A phenylalanine set between two cysteines marks the binding site on this target, a thioredoxin-like fold domain-containing protein from Pseudomonadota. All structures and binding effects here are computed estimates that await experimental confirmation.

Target sequence: MNPTWRRREWLLGVGLAGTLPAALAAEGALPVPSSMAGALAAALARREPLVVMASLAGCPFCRIVREHYLLPAWREGMAVVQIDFRDPRPVRDWEGRVTTQGALVKELGVTVAPTVLFFGRAGREVAERLSGSYISDFYGAYLDQRMAQARAAVRA

Starting 64-residue minibinder: QYYKYYYDKKLYKKFYKEFKKLYKEAKKQGLPGKPTPEVWVDPDNKVVYFEPDGLRFVFPYDDD

The two are predicted to dock like this:
Amino acid sequence: MNPTWRRREWLLGVGLAGTLPAALAAEGALPVPSSMAGALAAALARREPLVVMASLAGCPFCRIVREHYLLPAWREGMAVVQIDFRDPRPVRDWEGRVTTQGALVKELGVTVAPTVLFFGRAGREVAERLSGSYISDFYGAYLDQRMAQARAAVRA
Amino acid sequence: QYYKYYYDKKLYKKFYKEFKKLYKEAKKQGLPGKPTPEVWVDPDNKVVYFEPDGLRFVFPYDDD
Repeated sequence: MNPTWRRREWLLGVGLAGTLPAALAAEGALPVPSSMAGALAAALARREPLVVMASLAGCPFCRIVREHYLLPAWREGMAVVQIDFRDPRPVRDWEGRVTTQGALVKELGVTVAPTVLFFGRAGREVAERLSGSYISDFYGAYLDQRMAQARAAVRA
Repeated sequence: QYYKYYYDKKLYKKFYKEFKKLYKEAKKQGLPGKPTPEVWVDPDNKVVYFEPDGLRFVFPYDDD
């Protein structure tokens, strides 16, 4: 589905000039966590798994997964956050220890970009992670399949 | 800036085991592909691509 607001022509919203940059940036960006346990707790409070995208800056395959699959799902209520390979920004891990996003990607055993992970109670993975990207349309079906599995686990 | 396709035996060997694991899993899910990937290095971004026909794996590496 092609979002009409992408063109920005109808945004002639003179009264929204100060608030729109975040919305436009959000089309290309997922939320960034300050705490993994905090992001998980917020997701579980909504009976949702926490989806984590490990992304590499400048990777076109990461952009495809984010823009075509994860951002639309996030807008529809999927609890998803992004952490980046090689990124020095701080984040608290599952145990509350301060680390960097890049170090957290390694601690999660992620070696390939992109990787999408599915966490449930106690910070455990509740569906098989999705590694890499696909040229075909199959990615969406596998994401749906993993989400169904992860939701069943957190709602059990 | 732009891709420089080249083969690097050390980087290929470093990531080959992980590539085989990921490819085997993708094949179990019925995804297309050949077991012999095209492999190339982008030194500007410090990544190795393994592209087994229809799948794309990008492995960031560090300078040692």

The binder's third strand pairs with the target backbone at Ala113, Ser133 and Ile135, beside that phenylalanine, Phe61. Each design mutates the template, the best binder so far. Mutated residues are always the binder's, and the partners they touch are the target's.

Gln29Arg + Val47Thr + Phe57Tyr changes a helix residue on Tyr142, a second-strand residue grazing Leu56 and Arg86, and a third-strand ring on Val112, Ser131 and Gly132. Predicted complex formation seems unaffected, and the template stays. Tyr57 keeps the ring's contacts, while Arg29 forms a salt bridge with Glu128 but sits near Arg146, effects that may cancel.

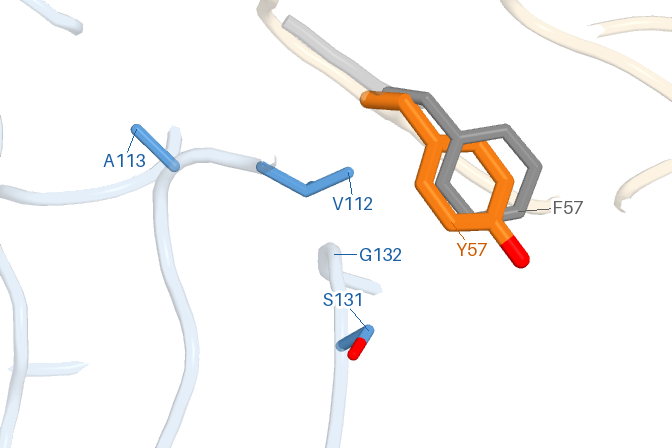
Phe57Tyr beside target Val112, Ser131 and Gly132, with the old side chain gray, the new one orange and target residues blue. These views use one predicted model apiece and draw its polar contacts as dashes; the text follows the consensus of the predictions, so the two can differ.

Asn45Trp + Gly54Trp replaces loop residues whose backbones hydrogen-bond to Arg86 and Ile135. In silico it looks like a wash and is dropped. Both bonds survive and Trp45 lies against Leu56, Gly58 and Cys59, but the added packing brings no evident net gain.

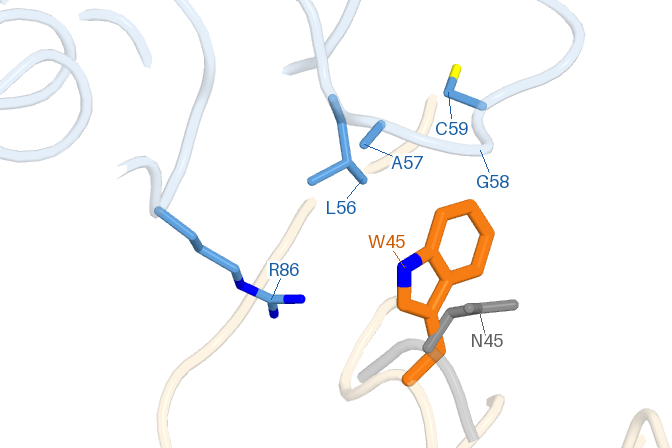
Asn45Trp beside target Leu56, Gly58, Cys59 and Arg86.

Lys46Asp + Phe59Leu alters a second-strand residue whose backbone bonds to Arg86 and a third-strand ring on Val112. The variant is predicted to bind less avidly than the template. No reliable pose emerges, so reduced coverage of Val112 is only a possible cause.

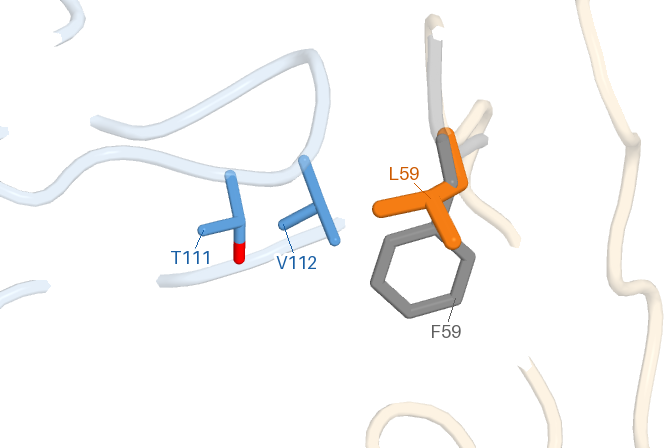
Phe59Leu beside target Thr111 and Val112.

Tyr3Phe + Pro60Asp changes a loop residue with no steady partner and the third-strand proline resting on Leu56 and Phe85. We'd expect weaker binding than the template's. The binder cannot be placed confidently, plausibly because a carboxylate suits that hydrophobic patch poorly.

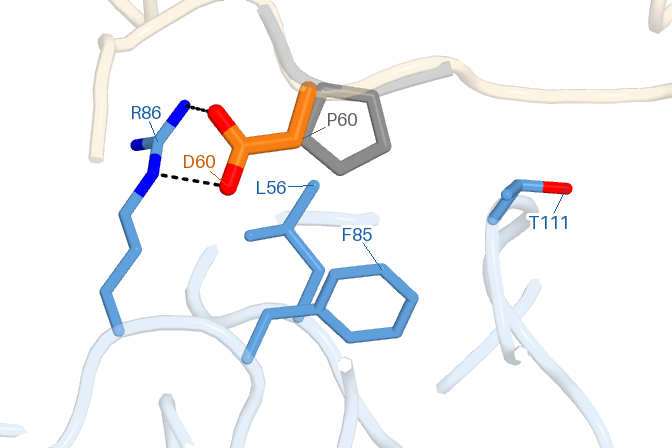
Pro60Asp beside target Leu56 and Phe85.

Lys46Gly + Arg56Tyr mutates the lysine bonded to Arg86 and a third-strand arginine that lies on Phe61 and pairs with the Ser133 backbone. The modelled hold is looser, with no dependable pose. Glycine may weaken the sheet, though the tyrosine could also be responsible.

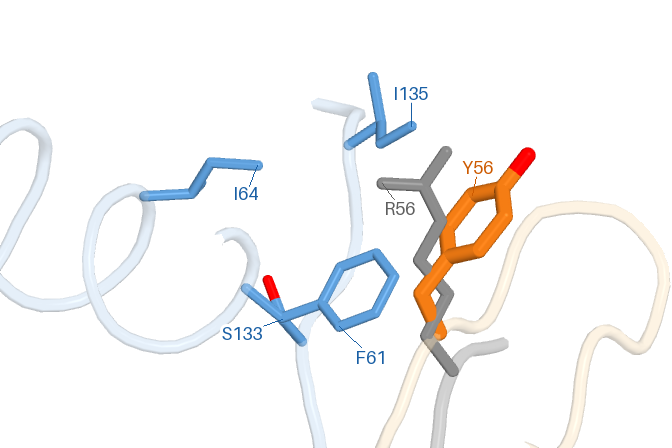
Arg56Tyr beside target Phe61, Ser133 and Ile135.

Glu25Lys + Val47Ala reverses a helix charge lying against Glu128 and trims the valine grazing Leu56 and Arg86. This variant is a stronger predicted binder and becomes the template. Lys25 only brushes Glu128, suggesting relief of repulsion more than new attraction. Binder Asn45 also gains a hydrogen bond to the Ala57 backbone, so either mutation may contribute.

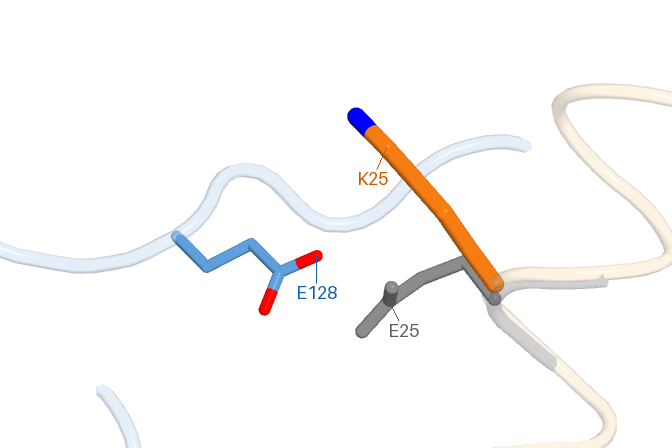
Glu25Lys beside target Glu128.

Glu18Lys + Leu22Tyr changes two helix residues, one hydrogen-bonded to Thr111 and the other packed against Val112. In the prediction, it strongly disfavors complex formation. The pose is unresolved, but lysine cannot accept a hydrogen bond as glutamate does, and tyrosine may crowd Val112.

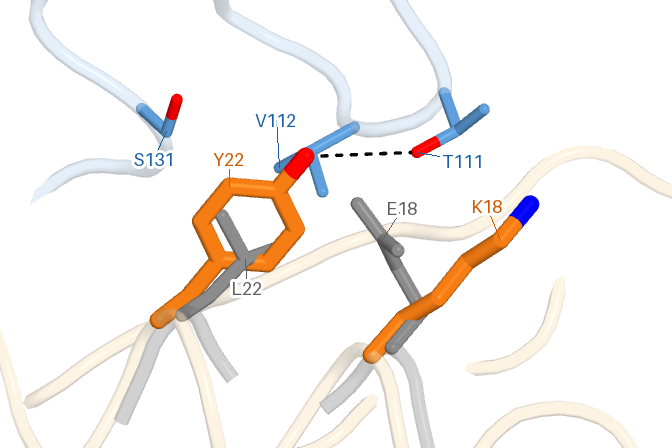
Glu18Lys and Leu22Tyr beside target Thr111, Val112 and Ser131.

Asn45Arg + Leu55Trp + Asp62Glu replaces the asparagine bonded to Ala57 and Arg86, a third-strand leucine on Tyr134, and a tail residue grazing Lys106. Checked in silico, it looks like a large downgrade. There is no trustworthy pose to inspect, though the bulkier residues at 45 and 55 may not fit.

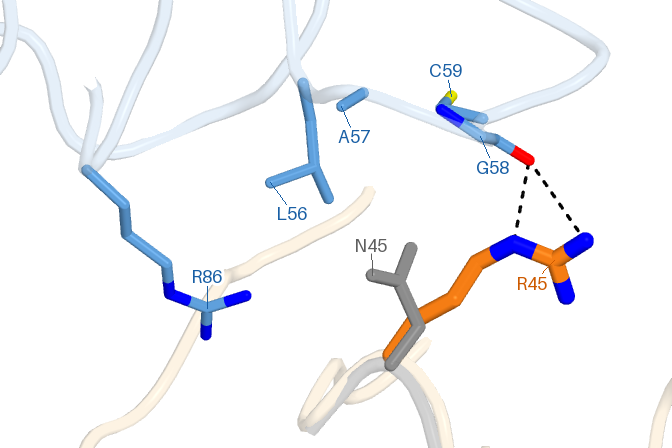
Asn45Arg beside target Leu56, Ala57 and Arg86.

Arg56Glu + Phe59Tyr changes the arginine now lying on Phe61 and Ile135 and the ring on Val112. It is expected to bind less avidly than the template. The pose shifts: Glu56 keeps Phe61 and the Ser133 pairing but loses Ile135, and Tyr59 moves to Thr111. Binder Leu31 also leaves Phe138 and Tyr142, so lost hydrophobic packing is a likely cause.

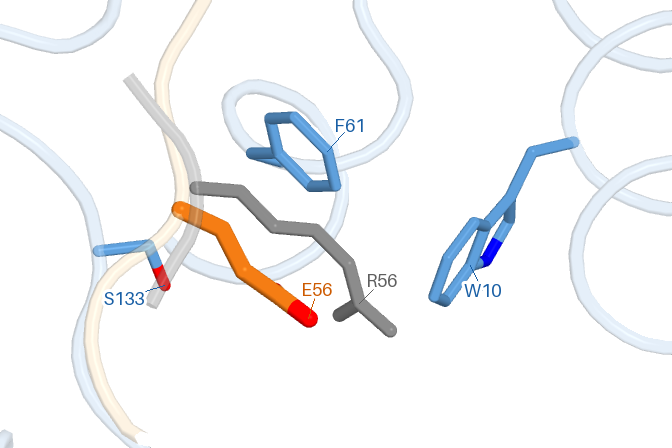
Arg56Glu beside target Trp10, Phe61 and Ser133, with the old binder laid onto the new pose.

Gln29Asp + Pro52Ala mutates the glutamine now touching Glu128, Tyr142 and Arg146, and a second-strand proline with no steady partner. We'd expect stronger binding, and both mutations join the template. Neither new residue makes a lasting contact here. Binder Glu51 gains Ile135 while Leu31 and Pro32 lose their packing around target Phe138, so the contacts do not explain the gain.

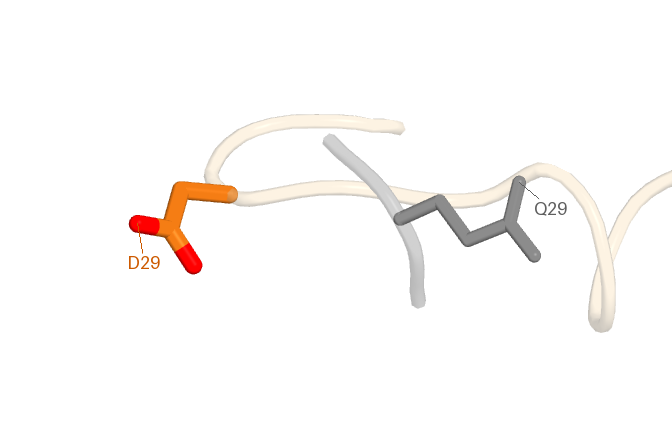
Gln29Asp, with the old binder laid onto the new pose and no target residue near enough to draw.

Tyr2Gln + Lys25His + Phe57Ile changes a noncontacting loop residue, the lysine near Glu128, and the ring on Val112, Ser131 and Gly132. The computed hold is looser than the template's. His25 hydrogen-bonds to Glu128, but Ile57 reaches only Val112, suggesting that a flat ring better covers the Ser131 and Gly132 surface.

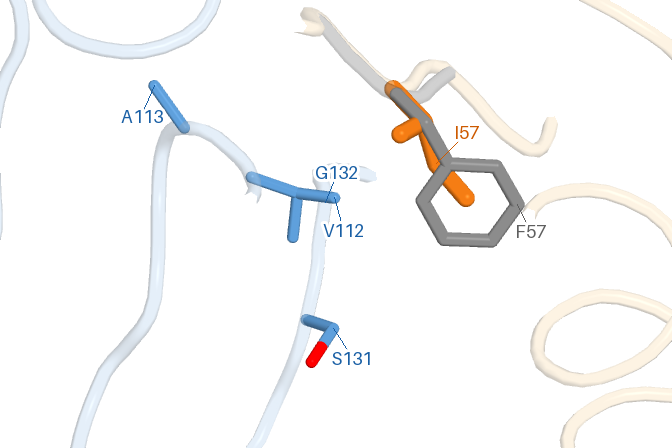
Phe57Ile beside target Val112, Ser131 and Gly132.

Lys28Leu + Pro43Val alters a helix residue and a loop residue, neither in steady contact. Predicted binding is about the same, so the template stays. Leu28 reaches Phe138, and binder Lys25 and Asp62 form salt bridges with Glu128 and Lys106, while Glu51 loses Ile135. These peripheral contacts may be worth little.

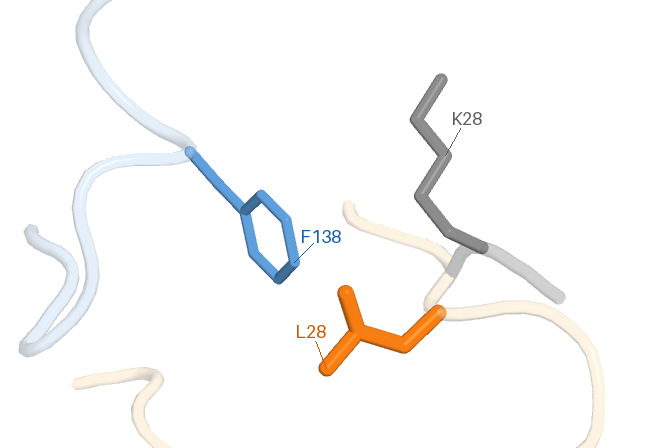
Lys28Leu beside target Phe138, with the old binder laid onto the new pose.

Tyr12Ala + Pro32Lys + Asp53Asn changes one helix and two loop positions, all without steady partners in the template. It seems to favor complex formation in the model and is carried forward. The new residues also stay off the target, while binder Trp40 gains Phe61 and Glu51 loses Ile135. The effect may be indirect and cannot be assigned to one mutation.

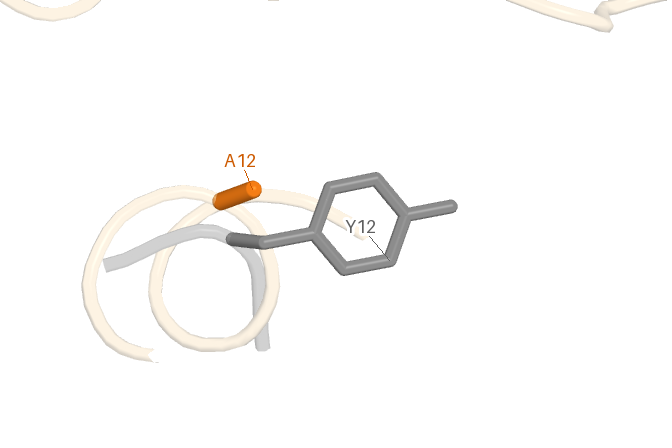
Tyr12Ala, with no target residue near enough to draw.

Glu18Tyr + Phe57Tyr + Phe59Ile replaces the glutamate bonded to Thr111 and both rings on Val112. In silico this looks like a major downgrade. The pose shifts, Tyr18 loses Thr111, and both Ile59 and binder Leu22 lose Val112. Tyr57 keeps its contacts and was tolerated earlier, making the other two mutations likelier causes.

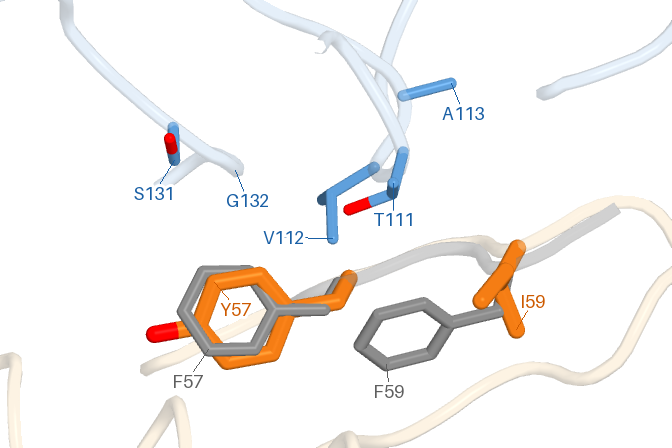
Phe57Tyr and Phe59Ile beside target Thr111, Val112, Ser131 and Gly132.

Ala26Tyr + Pro60Glu changes a helix alanine grazing Tyr134 and the proline on Leu56 and Phe85. The variant is predicted to bind far less avidly, and has no settled pose. An acid at 60 again accompanies a loss, consistent with a hydrophobic preference, though Tyr26 may also crowd the interface.

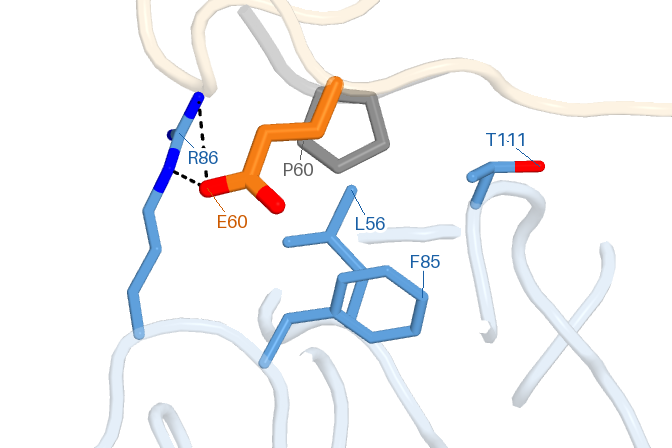
Pro60Glu beside target Leu56 and Phe85.

Lys25Ile + Gly30Trp mutates the lysine near Glu128 and a loop glycine brushing Tyr142. We'd expect much weaker binding. The placement is uncertain, but the turn after the helix may need glycine's flexibility, and isoleucine offers Glu128 no polar partner.

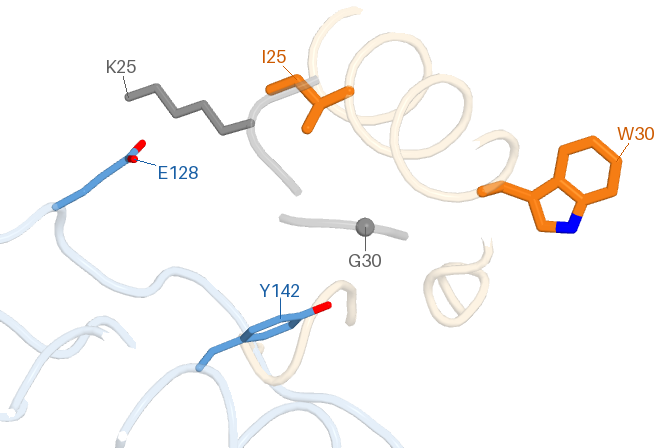
Lys25Ile and Gly30Trp beside target Glu128 and Tyr142, with the variant laid onto the earlier pose.

Leu55Arg + Phe57Leu changes the leucine on Tyr134 and the ring spanning Val112, Ser131 and Gly132. The modelled hold is far looser, with no convincing pose. Adding a charge and removing a ring probably disrupts this hydrophobic face of the strand.

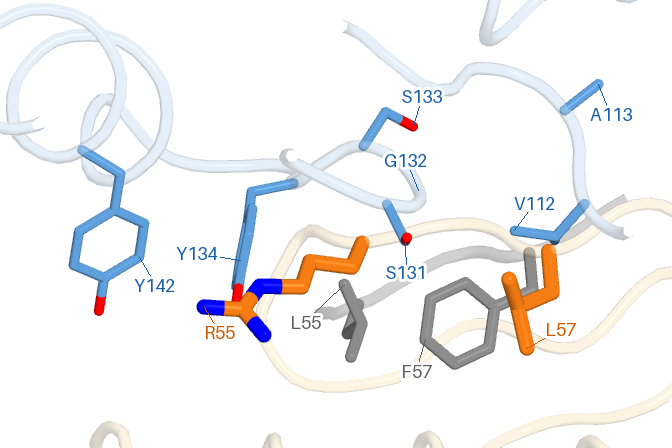
Leu55Arg and Phe57Leu beside target Val112, Gly132 and Tyr134, with the variant laid onto the earlier pose.

Lys25Glu + Ala52Val alters the lysine brushing Glu128 and a noncontacting second-strand alanine. This variant is a much weaker predicted binder. Glu25 again puts like charges together, the pose shifts, and binder Asp29 loses its backbone bond to Tyr142. Repulsion fits the earlier gain from the opposite swap, although Val52 may contribute.

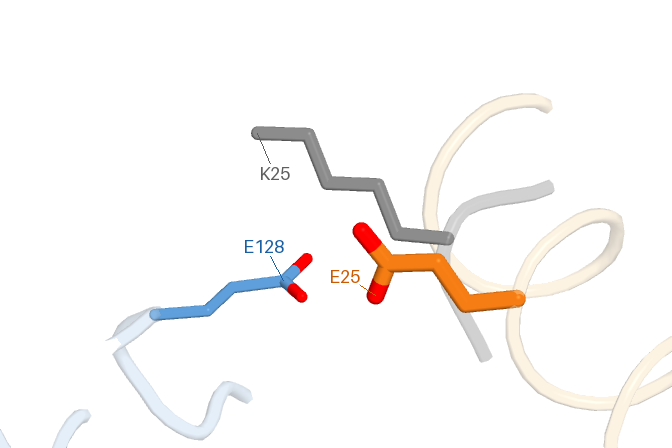
Lys25Glu beside target Glu128.

The best design carries Tyr12Ala + Glu25Lys + Gln29Asp + Pro32Lys + Val47Ala + Pro52Ala + Asp53Asn and is predicted to bind far better than the start. In its confidently modelled interface, binder Asp29 touches Tyr142 and forms a salt bridge with Arg146.

Final sequence: QYYKYYYDKKLAKKFYKEFKKLYKKAKKDGLKGKPTPEVWVDPDNKAVYFEANGLRFVFPYDDD

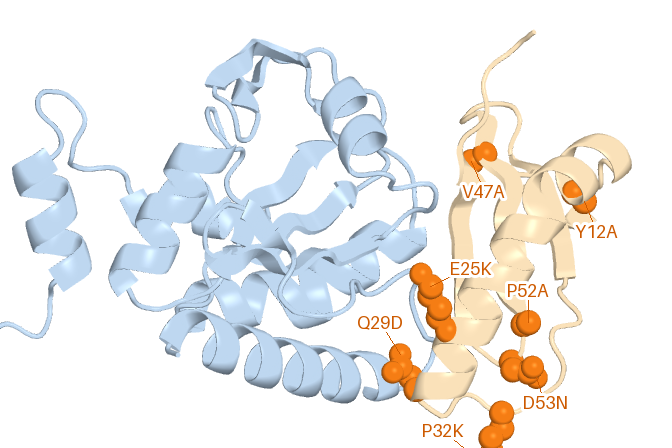
The final complex, with the target pale blue, the binder pale orange and side chains that differ from the start as orange spheres.

The predictions favor a binder strand paired with the target backbone at Ala113, Ser133 and Ile135. Along it, they favor Leu55 on target Tyr134, an aromatic ring at 57 over Val112, Ser131 and Gly132, Phe59 on Val112, and Pro60 on Leu56 and Phe85. Binder Trp40, Tyr49, Arg56 and Val58 surround target Phe61. The helix supplies Glu18 as a hydrogen-bond partner for Thr111, Leu22 against Val112, and lysine at 25 near Glu128, while the binder's loop residue Asn45 bonds to Ala57 and Arg86.

The predictions disfavor acids at binder positions 25 and 60, aliphatic replacements for the rings at 57 and 59, and added bulk at 22, 30 and 55. Every design combines mutations, so each of these preferences remains an inference.